# Fitting an antibody to the helices of ribosome-binding factor A

The starting design was an antibody Fv, a paired heavy and light chain, set against a mostly helical face of ribosome-binding factor A from Alphaproteobacteria.

Target sequence: MPVLKLYKDKNIDCKIDLVLIEDYLIKIMNAELNAKFENCQIIWITTEIFKSEYKIYGELLLRKNENRTNLIKNNFLNKIGKKLSKSFSTNIRLRSFSIKDELINAAQIKLGEDDDR

Starting design: VH: EVQLQESGPSLVKPSQTLSLTCSVTGDDYDWPEYSWIRKFPGNKLEYMGYILEDDHKYYHPSLKSRISITRDTSKNQYYLQLNSVTTEDTATYYCARELLIYWGQGTSVTVSS VL: DIVLTQSPATLSVTPGDSVSLSCRASQSVSNRLHWYQQKSHESPRLLIKYVSKSASGIPSRFSGSGSGTDFTLSINSVETEDFGMYFCQQGLGQPETFGGGTKLEIK

Predicted starting complex, target first:
């Protein structure tokens, strides 16, 4: 973590290259959330968003961190929200969720590592 | 059209501080990242660091103890300060913008007694 | 740091030849691999961004390919104006790093 999930309506397009946006967002996560570059993940989900003026919906998953105040998180959400809203010319809604470490379980499986032995 | 121009001294003595300015002219920018890169004799390029719109900075770990990148948005200028220089800091210094899409002309700096 | 290894160090060709320049990363850089040209007494110029996307105003004889750790810049029918240094650069890992360069020179 952080993990930023971005749900995008299938009928909107970005004015600029998505990879450029991703690279900028990772730098902002490092700068404003003190996240390590290697721990930042951005996931795009193209879907249909019905009955909403917000054609981008984002969820930010964070580990709970005492040094990340609500002010820090709100400023981050507002900053990236303005950037994304401009880049896609649409309304955006963002939420962040801070999860205590003891509530997180994880596995990382790499294809082709030695499990045939 | 966006143009970047580096300026500063071409000769700096060892142990002194190198101070360079990047002056930017042209249209308004949507991607507020400025970077400093240097090219050593022998064509080796080193990415030194960057500054974002909110004055958030990243520095190369090997330079972190002696580098400072700052800006003055009212003058549209970006600054590099490198403390305690040695002859190994002799290089051509470039500023770059927008994820290294726009580069300045470069300024040659020699560190010599 | 992510090390980018460029080969060959020097490539001597006759105008009209087609060439390939190699860049190998010490670990995956995803698609954050870019190519720059630097002619004598000039600043670097972006040729190819994100592995295979041509920068604005770049001739079609330049193309890029590869993925992960293994990348290639291709120049189809080299012109006299193409001689100079070529650098790859990765923008995924911090610090961002450059390859050591390939010098393209006239045979």
């Amino acid at each position: 973590m952080p993990v930023l999930k971005l749900y995008k309506d299938k009928n909107i397009d970005c004015k600029i290259d998505l990879v450029l946006i991703e690279d900028y967002l990772i730098k902002i996560m490092n700068a404003e959330l003190n996240a390590k570059f290697e721990n930042c993940q951005i996931i795009w989900i193209t879907t249909e968003i019905f009955k909403s003026e917000y054609k981008i919906y984002g969820e930010l998953l964070l580990r709970k961190n005492e040094n990340r105040t609500n002010l820090i998180k709100n400023n981050f959400l507002n900053k990236i929200g303005k950037k994304l809203s401009k880049s896609f010319s649409t309304n955006i809604r963002l939420r962040s969720f801070s999860i205590k470490d003891e509530l997180i379980n994880a596995a990382q499986i790499k294809l082709g590592e030695d499990d045939d032995r | 059209e966006v143009q970047l121009q580096e300026s500063g001294p071409s000769l700096v003595k060892p142990s002194q501080t190198l101070s360079l300015t990047c002056s930017v002219t042209g249209d308004d920018y949507d991607w507020p990242e400025y970077s400093w890169i240097r090219k050593f004799p022998g064509n080796k390029l080193e990415y030194m660091g960057y500054i974002l719109e909110d004055d958030h900075k990243y520095y190369h770990p090997s330079l972190k103890s002696r580098i400072s990148i700052t800006r003055d948005t009212s003058k549209n200028q970006y600054y590099l300060q490198l403390n305690s220089v040695t002859t190994e800091d002799t290089a051509t210094y470039y500023c770059a913008r927008e994820l290294l899409i726009y580069w300045g002309q470069g300024t040659s700096v020699t560190v010599s007694s | 740091d992510i090390v980018l290894t460029q080969s060959p160090a020097t490539l001597s060709v006759t105008p009209g030849d087609s060439v390939s320049l190699s860049c190998r990363a010490s670990q995956s850089v995803s698609n954050r691999l870019h190519w720059y040209q630097q002619k004598s007494h000039e600043s670097p110029r972006l040729l190819i961004k994100y592995v295979s996307k041509s920068a604005s105003g770049i001739p079609s004889r330049f193309s890029g390919s590869g993925s992960g750790t293994d990348f290639t810049l291709s120049i189809n029918s080299v012109e006299t104006e193409d001689f100079g240094m070529y650098f790859c650069q990765q923008g995924l890992g911090q610090p961002e790093t450059f390859g050591g360069g390939t010098k393209l020179e006239i045979k």

Structures and binding outcomes here are all computer predictions, not measurements. Numbering runs sequentially along each chain. Antibody residues are labelled heavy or light, and all others belong to the target.

Heavy W31 lay against a greasy patch formed by I16, L20, I21 and Y24. Nearby, K27 was surrounded by heavy E33, heavy Y50, heavy L52 and light E96. The light chain also reached V19 and the acidic D17, E22 and D23.

## 1. Light position 31

Per the model, changing N to G at light position 31 probably lowered affinity, and the edit was dropped.

Light N31, in CDR-L1, had only grazed V19, yet the variant could not be placed reliably on the target. So faint a contact does not explain the loss, though glycine may have loosened the loop.

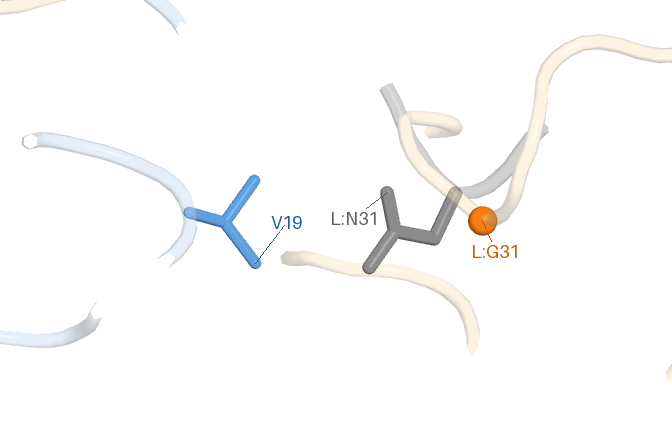
Light N to G at position 31 beside V19, with the old side chain in gray, the new in orange and target residues in blue. Only one of the repeated predictions is pictured each time, with dashes for its possible hydrogen bonds; the description keeps to bonds found in a majority of the models.

## 2. Light position 96

With E changed to Y at light position 96, affinity seemed higher in the prediction, making this the best design so far.

In CDR-L3, a salt bridge to K27 became a hydrogen bond. Heavy W31 also shifted from I16 and L20 toward L25 and L84. With heavy E33 already pairing with K27, a second acid may have been worth less than a larger, neutral hydrogen-bonding partner.

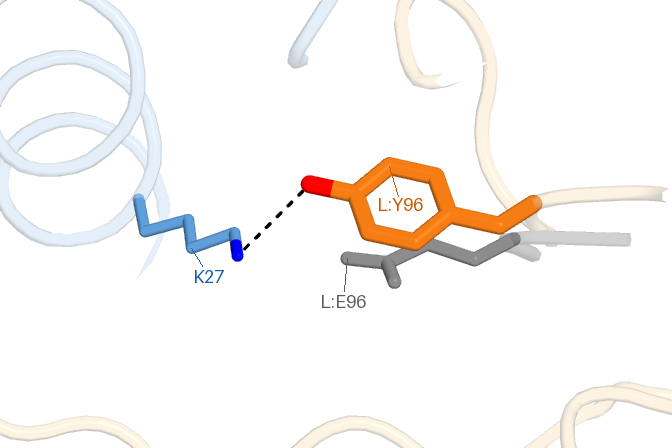
Light E to Y at position 96, with K27.

## 3. Heavy position 50, light positions 50 and 96

Changing Y to D at both heavy position 50 and light position 50, plus Y to F at light position 96, brought a steep decline in predicted binding. None was kept.

Heavy Y50 had rested on K27 and light Y50 on V19, while light Y96 had hydrogen-bonded to K27. The variant lacked two rings and the bonding hydroxyl, and found no convincing pose. Any of these losses could have mattered.

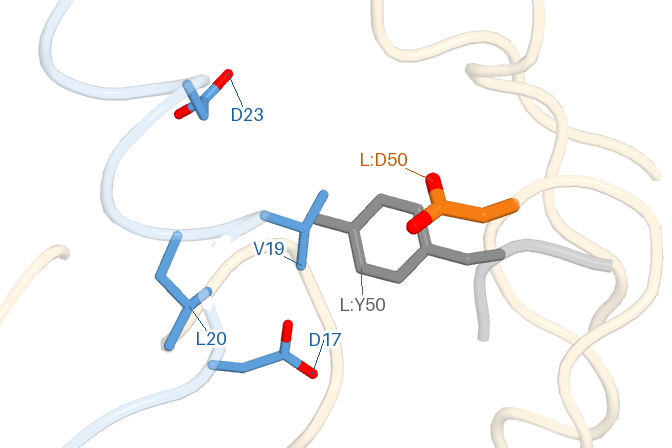
Light Y to D at position 50, with D17, V19, L20 and D23.

## 4. Heavy position 50, light position 96

Y to R at heavy position 50, with Y to W at light position 96, probably cut affinity sharply, according to the model. Both were discarded.

Both tyrosines had touched K27, and without them the binding pose was uncertain. Arginine may have repelled the lysine, and tryptophan could not offer the same hydroxyl.

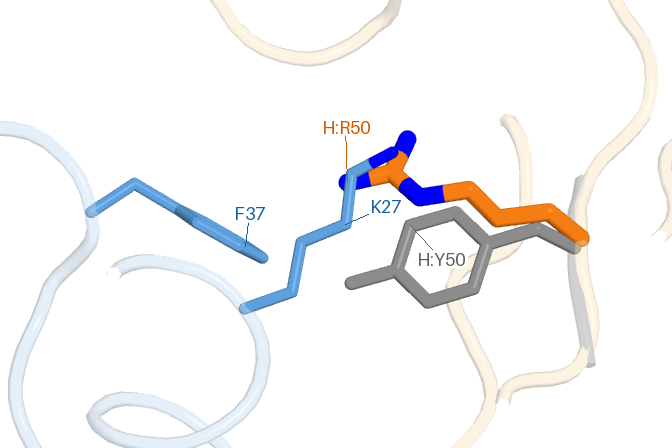
Heavy Y to R at position 50, with K27 and F37, the variant overlaid on the earlier design's pose.

## 5. Light positions 32 and 96

The variant with R to N at light position 32 and Y to H at light position 96 had far lower predicted affinity than the best design so far, and was set aside.

Light R32 had leaned on V19 and formed salt bridges with E22 and D23, which neutral asparagine cannot do. The shorter histidine may also have missed K27. With no dependable pose, both explanations remained guesses.

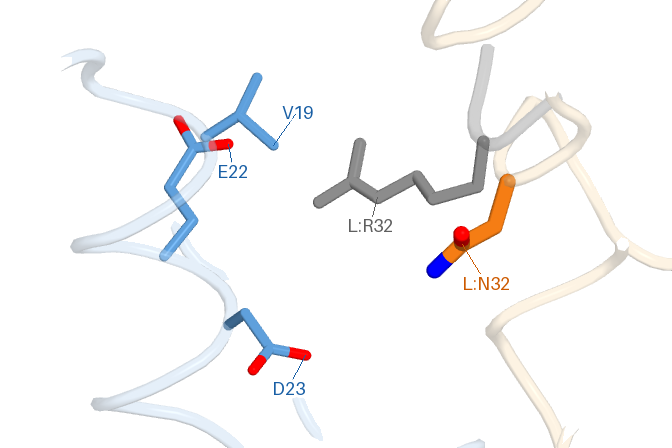
Light R to N at position 32, with V19, E22 and D23.

## 6. Heavy positions 54 and 99

Introducing D to S at heavy position 54 and L to K at heavy position 99 gave a large drop in modelled binding, so neither stayed.

Heavy D54 had paired with K79, and heavy L99 in CDR-H3 had nestled against L20 and D23. No clear pose emerged. Serine gave up a salt bridge, while lysine may have been costly to bury beside L20.

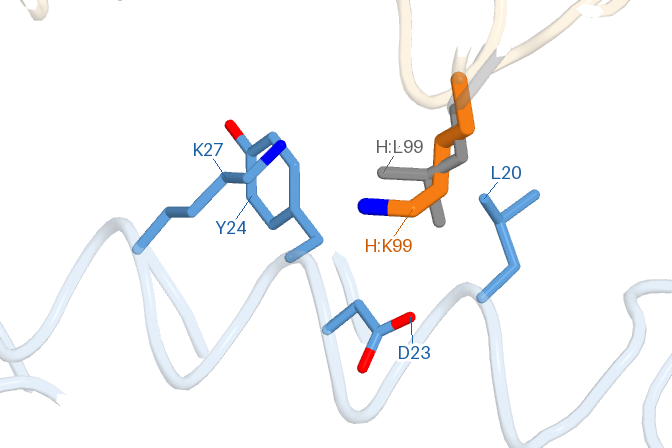
Heavy L to K at position 99, with L20, D23, Y24 and K27.

## 7. Heavy positions 54 and 98

By the model's estimate, D to E at heavy position 54 and E to D at heavy position 98 likely boosted affinity. Both were carried forward.

Heavy D54, in CDR-H2, had paired with K79 but sat close to the like charge of E32. One carbon longer, heavy E54 escaped that neighbor, formed a salt bridge with K83, hydrogen-bonded to Y24 and lay against Y24 and K79. Heavy D98 brushed L20, where the glutamate had made no lasting contact, and light Y96 added a bond to D23. The extra reach of heavy E54 was a plausible cause, though it was not tested alone.

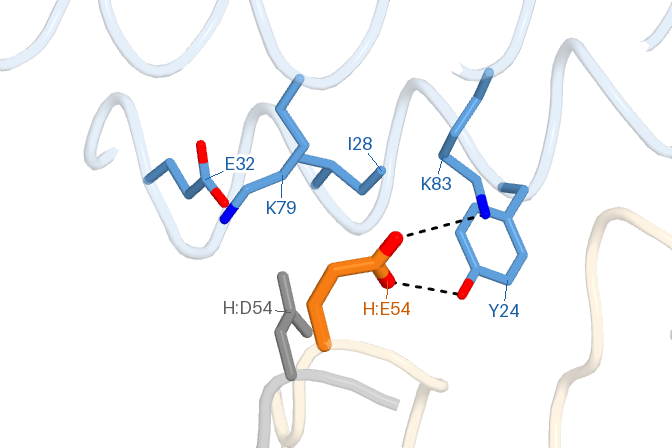
Heavy D to E at position 54, with Y24, I28, E32, K79 and K83.

## 8. Heavy position 56

After H to N at heavy position 56, computed affinity looked about the same, and the histidine stayed.

Heavy H56 had touched A31 and E32 and hydrogen-bonded to the latter. Asparagine kept only the A31 contact, suggesting that the bond to E32 contributed little.

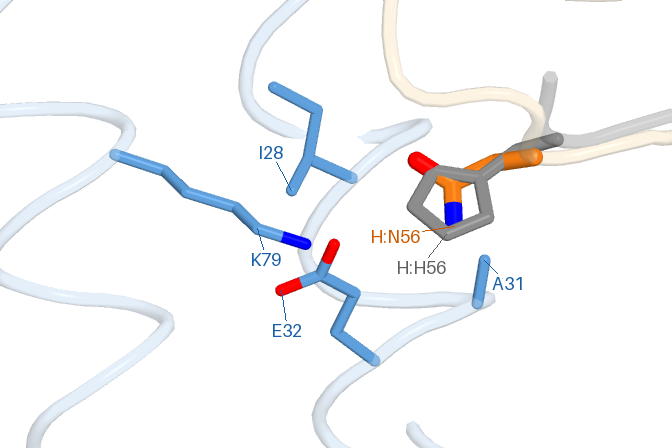
Heavy H to N at position 56, with I28, A31, E32 and K79.

## 9. Heavy positions 31 and 58

Pairing W to P at heavy position 31 with Y to H at heavy position 58 produced a decline in predicted binding. Neither was kept.

Heavy W31, in CDR-H1, had packed against I21, Y24, L25, K83 and L84 and hydrogen-bonded to S87. Proline held none of these. Heavy H58 met F37 more fully than the tyrosine had, so the uncovered hydrophobic patch was the likelier problem.

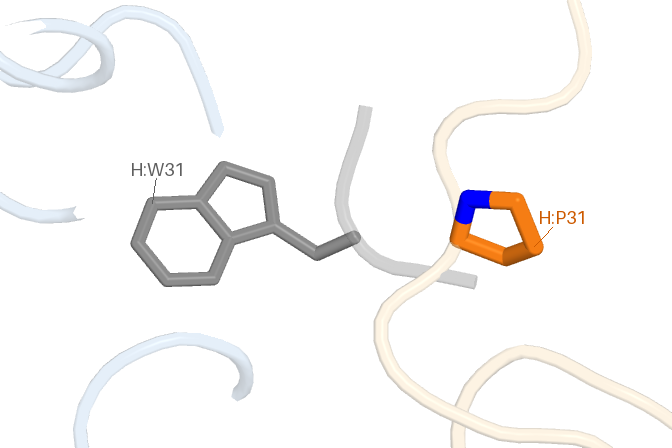
Heavy W to P at position 31, with the old binder overlaid on the new pose and no target residue near enough to draw.

## 10. Heavy positions 29 and 30, light position 50

The model suggested that Y to F at heavy position 29, D to L at heavy position 30 and Y to W at light position 50 left affinity essentially unaltered. They were not adopted.

The new rings did the same jobs as the old, heavy F29 on I16 and L20 and light W50 on V19. Heavy L30 added packing against K86 and S87 and kept the backbone hydrogen bond to K83, which needs no particular side chain.

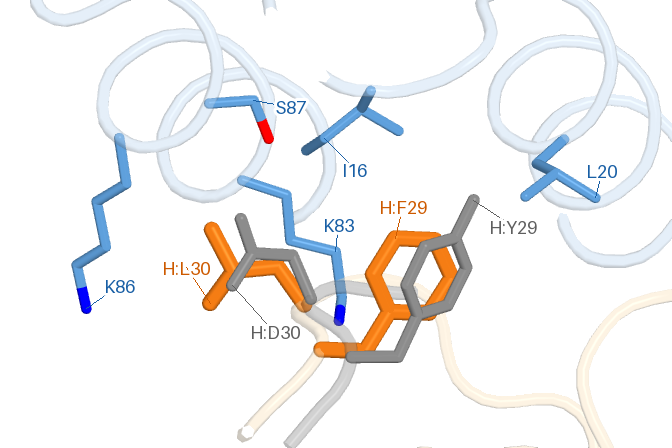
Heavy D to L at position 30 and Y to F at position 29, with I16, L20, K83, K86 and S87.

## 11. Heavy positions 54 and 56

With E to D at heavy position 54 and H to F at heavy position 56, expected affinity was far lower, and both edits were dropped.

The shorter acid returned to K79 and the repulsive E32, losing Y24 and K83. Heavy F56 still touched A31 and E32 but could not hydrogen-bond. Since that bond had seemed dispensable in round 8, suspicion fell on the aspartate, though a poor fit for phenylalanine remained possible.

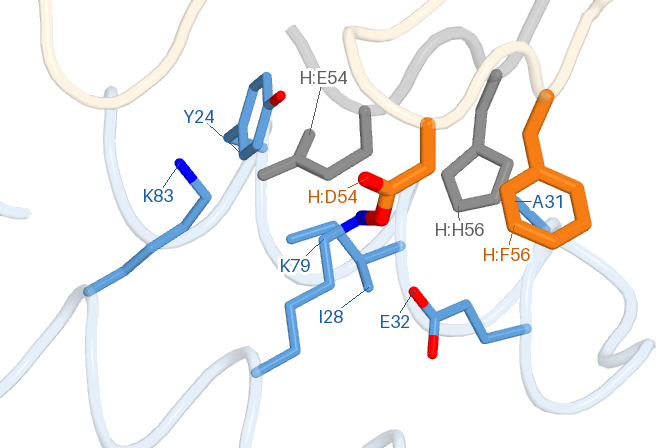
Heavy E to D at position 54 and H to F at position 56, with Y24, I28, A31, E32, K79 and K83.

## 12. Heavy positions 29 and 32

Y to H at heavy position 29 and P to T at heavy position 32 yielded an improvement in modelled binding, and became part of the best design so far.

Heavy H29 kept I16 but let go of L20, and heavy T32 only skimmed Y24, where proline had made a backbone hydrogen bond. These thinner contacts do not explain the gain. Perhaps the loop settled differently, since heavy W31 regained I16 and heavy D98 packed against L20.

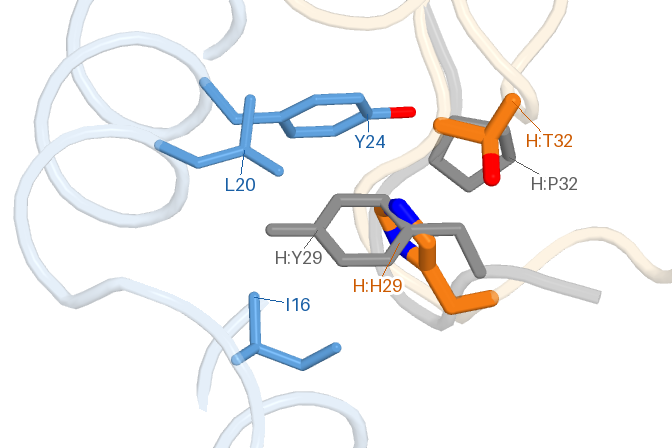
Heavy Y to H at position 29 and P to T at position 32, with I16, L20 and Y24.

## 13. Heavy positions 50 and 52

In the model, Y to L at heavy position 50 and L to Y at heavy position 52 probably lowered affinity a great deal. The swap was discarded.

Heavy L50 still touched K27, and heavy Y52 kept the contacts with Y24 and K27 while adding a hydrogen bond to the K27 backbone. However, heavy E54 lost Y24 and K79. The bulkier ring may have crowded it out.

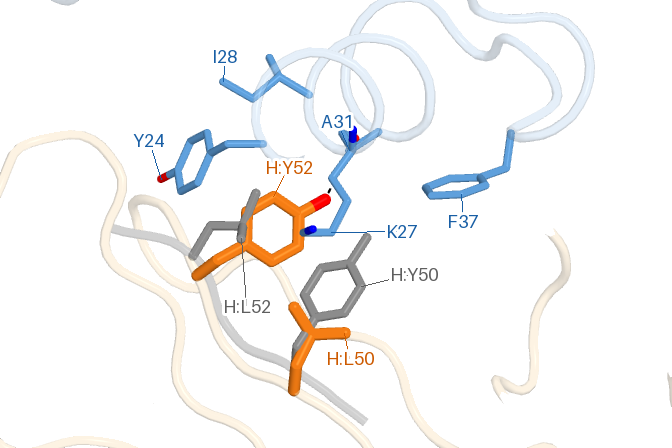
Heavy L to Y at position 52 and Y to L at position 50, with Y24, K27, I28, A31 and F37.

## 14. Heavy position 56, light position 96

A variant carrying H to N at heavy position 56 and Y to E at light position 96 appeared to have lower computed affinity than the best design so far, and was not kept.

Heavy N56 again lost E32. Light E96 traded hydrogen bonds with D23 and K27 for a salt bridge with K27 alone. Rounds 2 and 8, which tested these positions singly, pointed to the glutamate. Tyrosine's hydroxyl can serve both an acid and a base, whereas glutamate suits only the base.

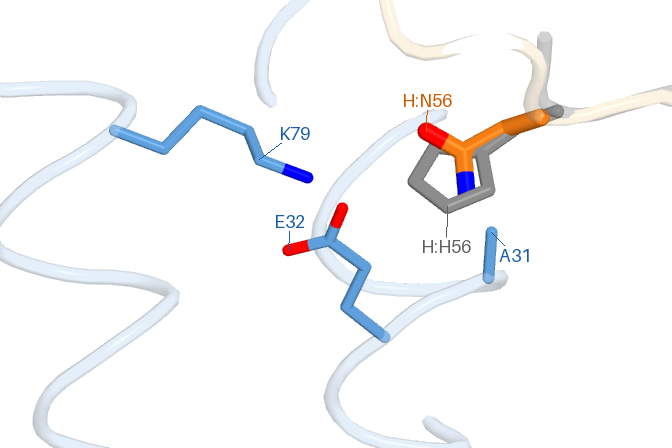
Heavy H to N at position 56, with A31, E32 and K79.

## 15. Heavy positions 29, 33 and 50

Combining H to N at heavy position 29, E to Y at heavy position 33 and Y to E at heavy position 50 led to a large decline in predicted binding. All were dropped.

Heavy N29 still touched I16. Heavy Y33 lay on K27 and hydrogen-bonded to D23, while light Y96 lost its own bond to D23. The salt bridge to K27 passed from heavy E33 to heavy E50. Competition for D23 or the missing heavy Y50 ring could have been responsible.

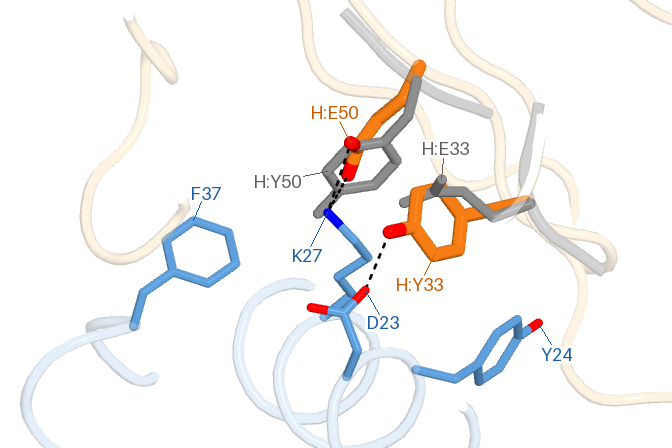
Heavy E to Y at position 33 and Y to E at position 50, with D23, Y24, K27 and F37.

## 16. Heavy positions 33, 53 and 55

Per the model, E to I at heavy position 33, E to Q at heavy position 53 and D to G at heavy position 55 probably raised affinity. All were carried forward.

Heavy E33 had paired with K27 but sat near the like-charged D23. Isoleucine instead packed against Y24 and K27, whose long carbon stem suits a greasy neighbor. Heavy Q53 gave up a salt bridge with K83, kept its backbone bond to Y24 and added packing there. Heavy position 55 made no stable contact either way, while heavy L52 and heavy E54 both reached I28. Trading charge for close fit seemed to help, though no edit could be credited alone.

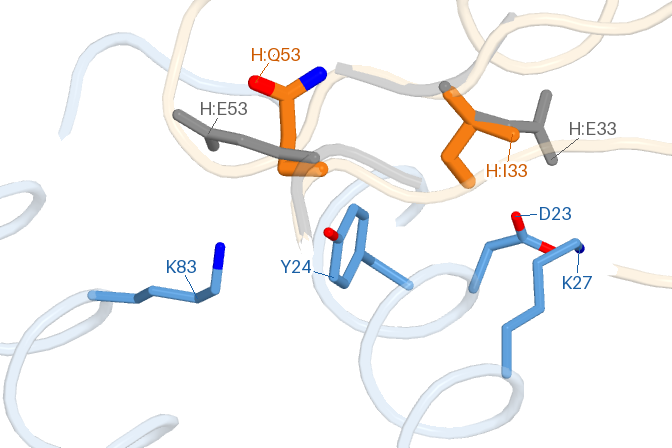
Heavy E to I at position 33 and E to Q at position 53, with D23, Y24, K27 and K83.

## 17. Heavy position 101, light positions 53 and 91

With I to Y at heavy position 101, K to E at light position 53 and G to I at light position 91, predicted affinity was much the same. None was adopted.

Heavy Y101 gained a contact with L20, but heavy H29 lost one, so the two may have cancelled. Neither light position engaged the target consistently, before or after.

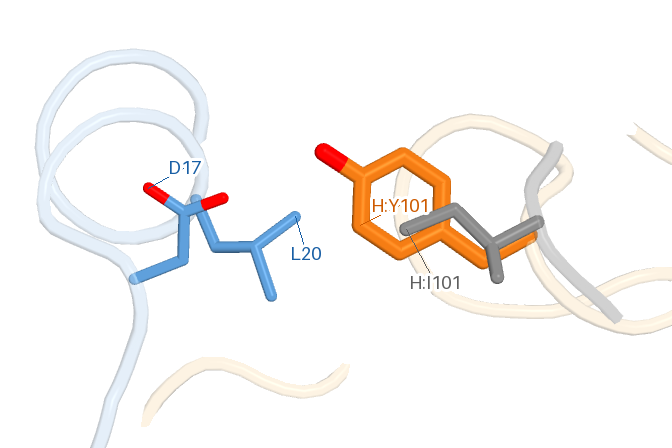
Heavy I to Y at position 101, with D17 and L20.

## The best design overall

The round 16 design ranked highest, with a confidently modelled interface and far better predicted binding than the start. It carried light Y96 and heavy H29, T32, I33, Q53, E54, G55 and D98.

Final design: VH: EVQLQESGPSLVKPSQTLSLTCSVTGDDHDWTIYSWIRKFPGNKLEYMGYILQEGHKYYHPSLKSRISITRDTSKNQYYLQLNSVTTEDTATYYCARDLLIYWGQGTSVTVSS VL: DIVLTQSPATLSVTPGDSVSLSCRASQSVSNRLHWYQQKSHESPRLLIKYVSKSASGIPSRFSGSGSGTDFTLSINSVETEDFGMYFCQQGLGQPYTFGGGTKLEIK

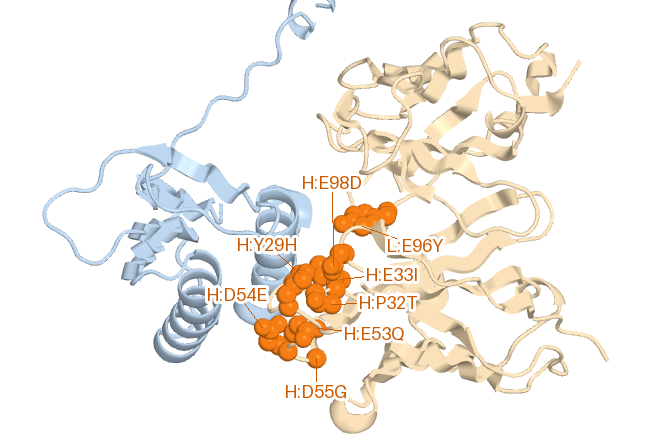
The final complex, with the target in pale blue, the binder in pale orange and side chains that differ from the start as orange spheres.

## What this target wants

The predictions favored a large aromatic, heavy W31, on the patch around I21, Y24, L25 and L84, and a hydrophobic heavy L99 against L20. Around K27 they preferred neutral side chains: heavy I33, Y50 and L52 for packing, and light Y96 to hydrogen-bond with both K27 and D23. Every variant lacking heavy Y50 fared far worse, though each carried other edits too.

Charge was favored where it reached a partner cleanly, as with the long heavy E54 at K83 and light R32 at E22. A ring at light position 50 suited V19, and heavy positions 29, 30 and 56 tolerated some variation.

The predictions argued against acids close to D23 or E32, glycine at light position 31 and, more tentatively, proline at heavy position 31, lysine beside L20 and extra bulk at heavy position 52.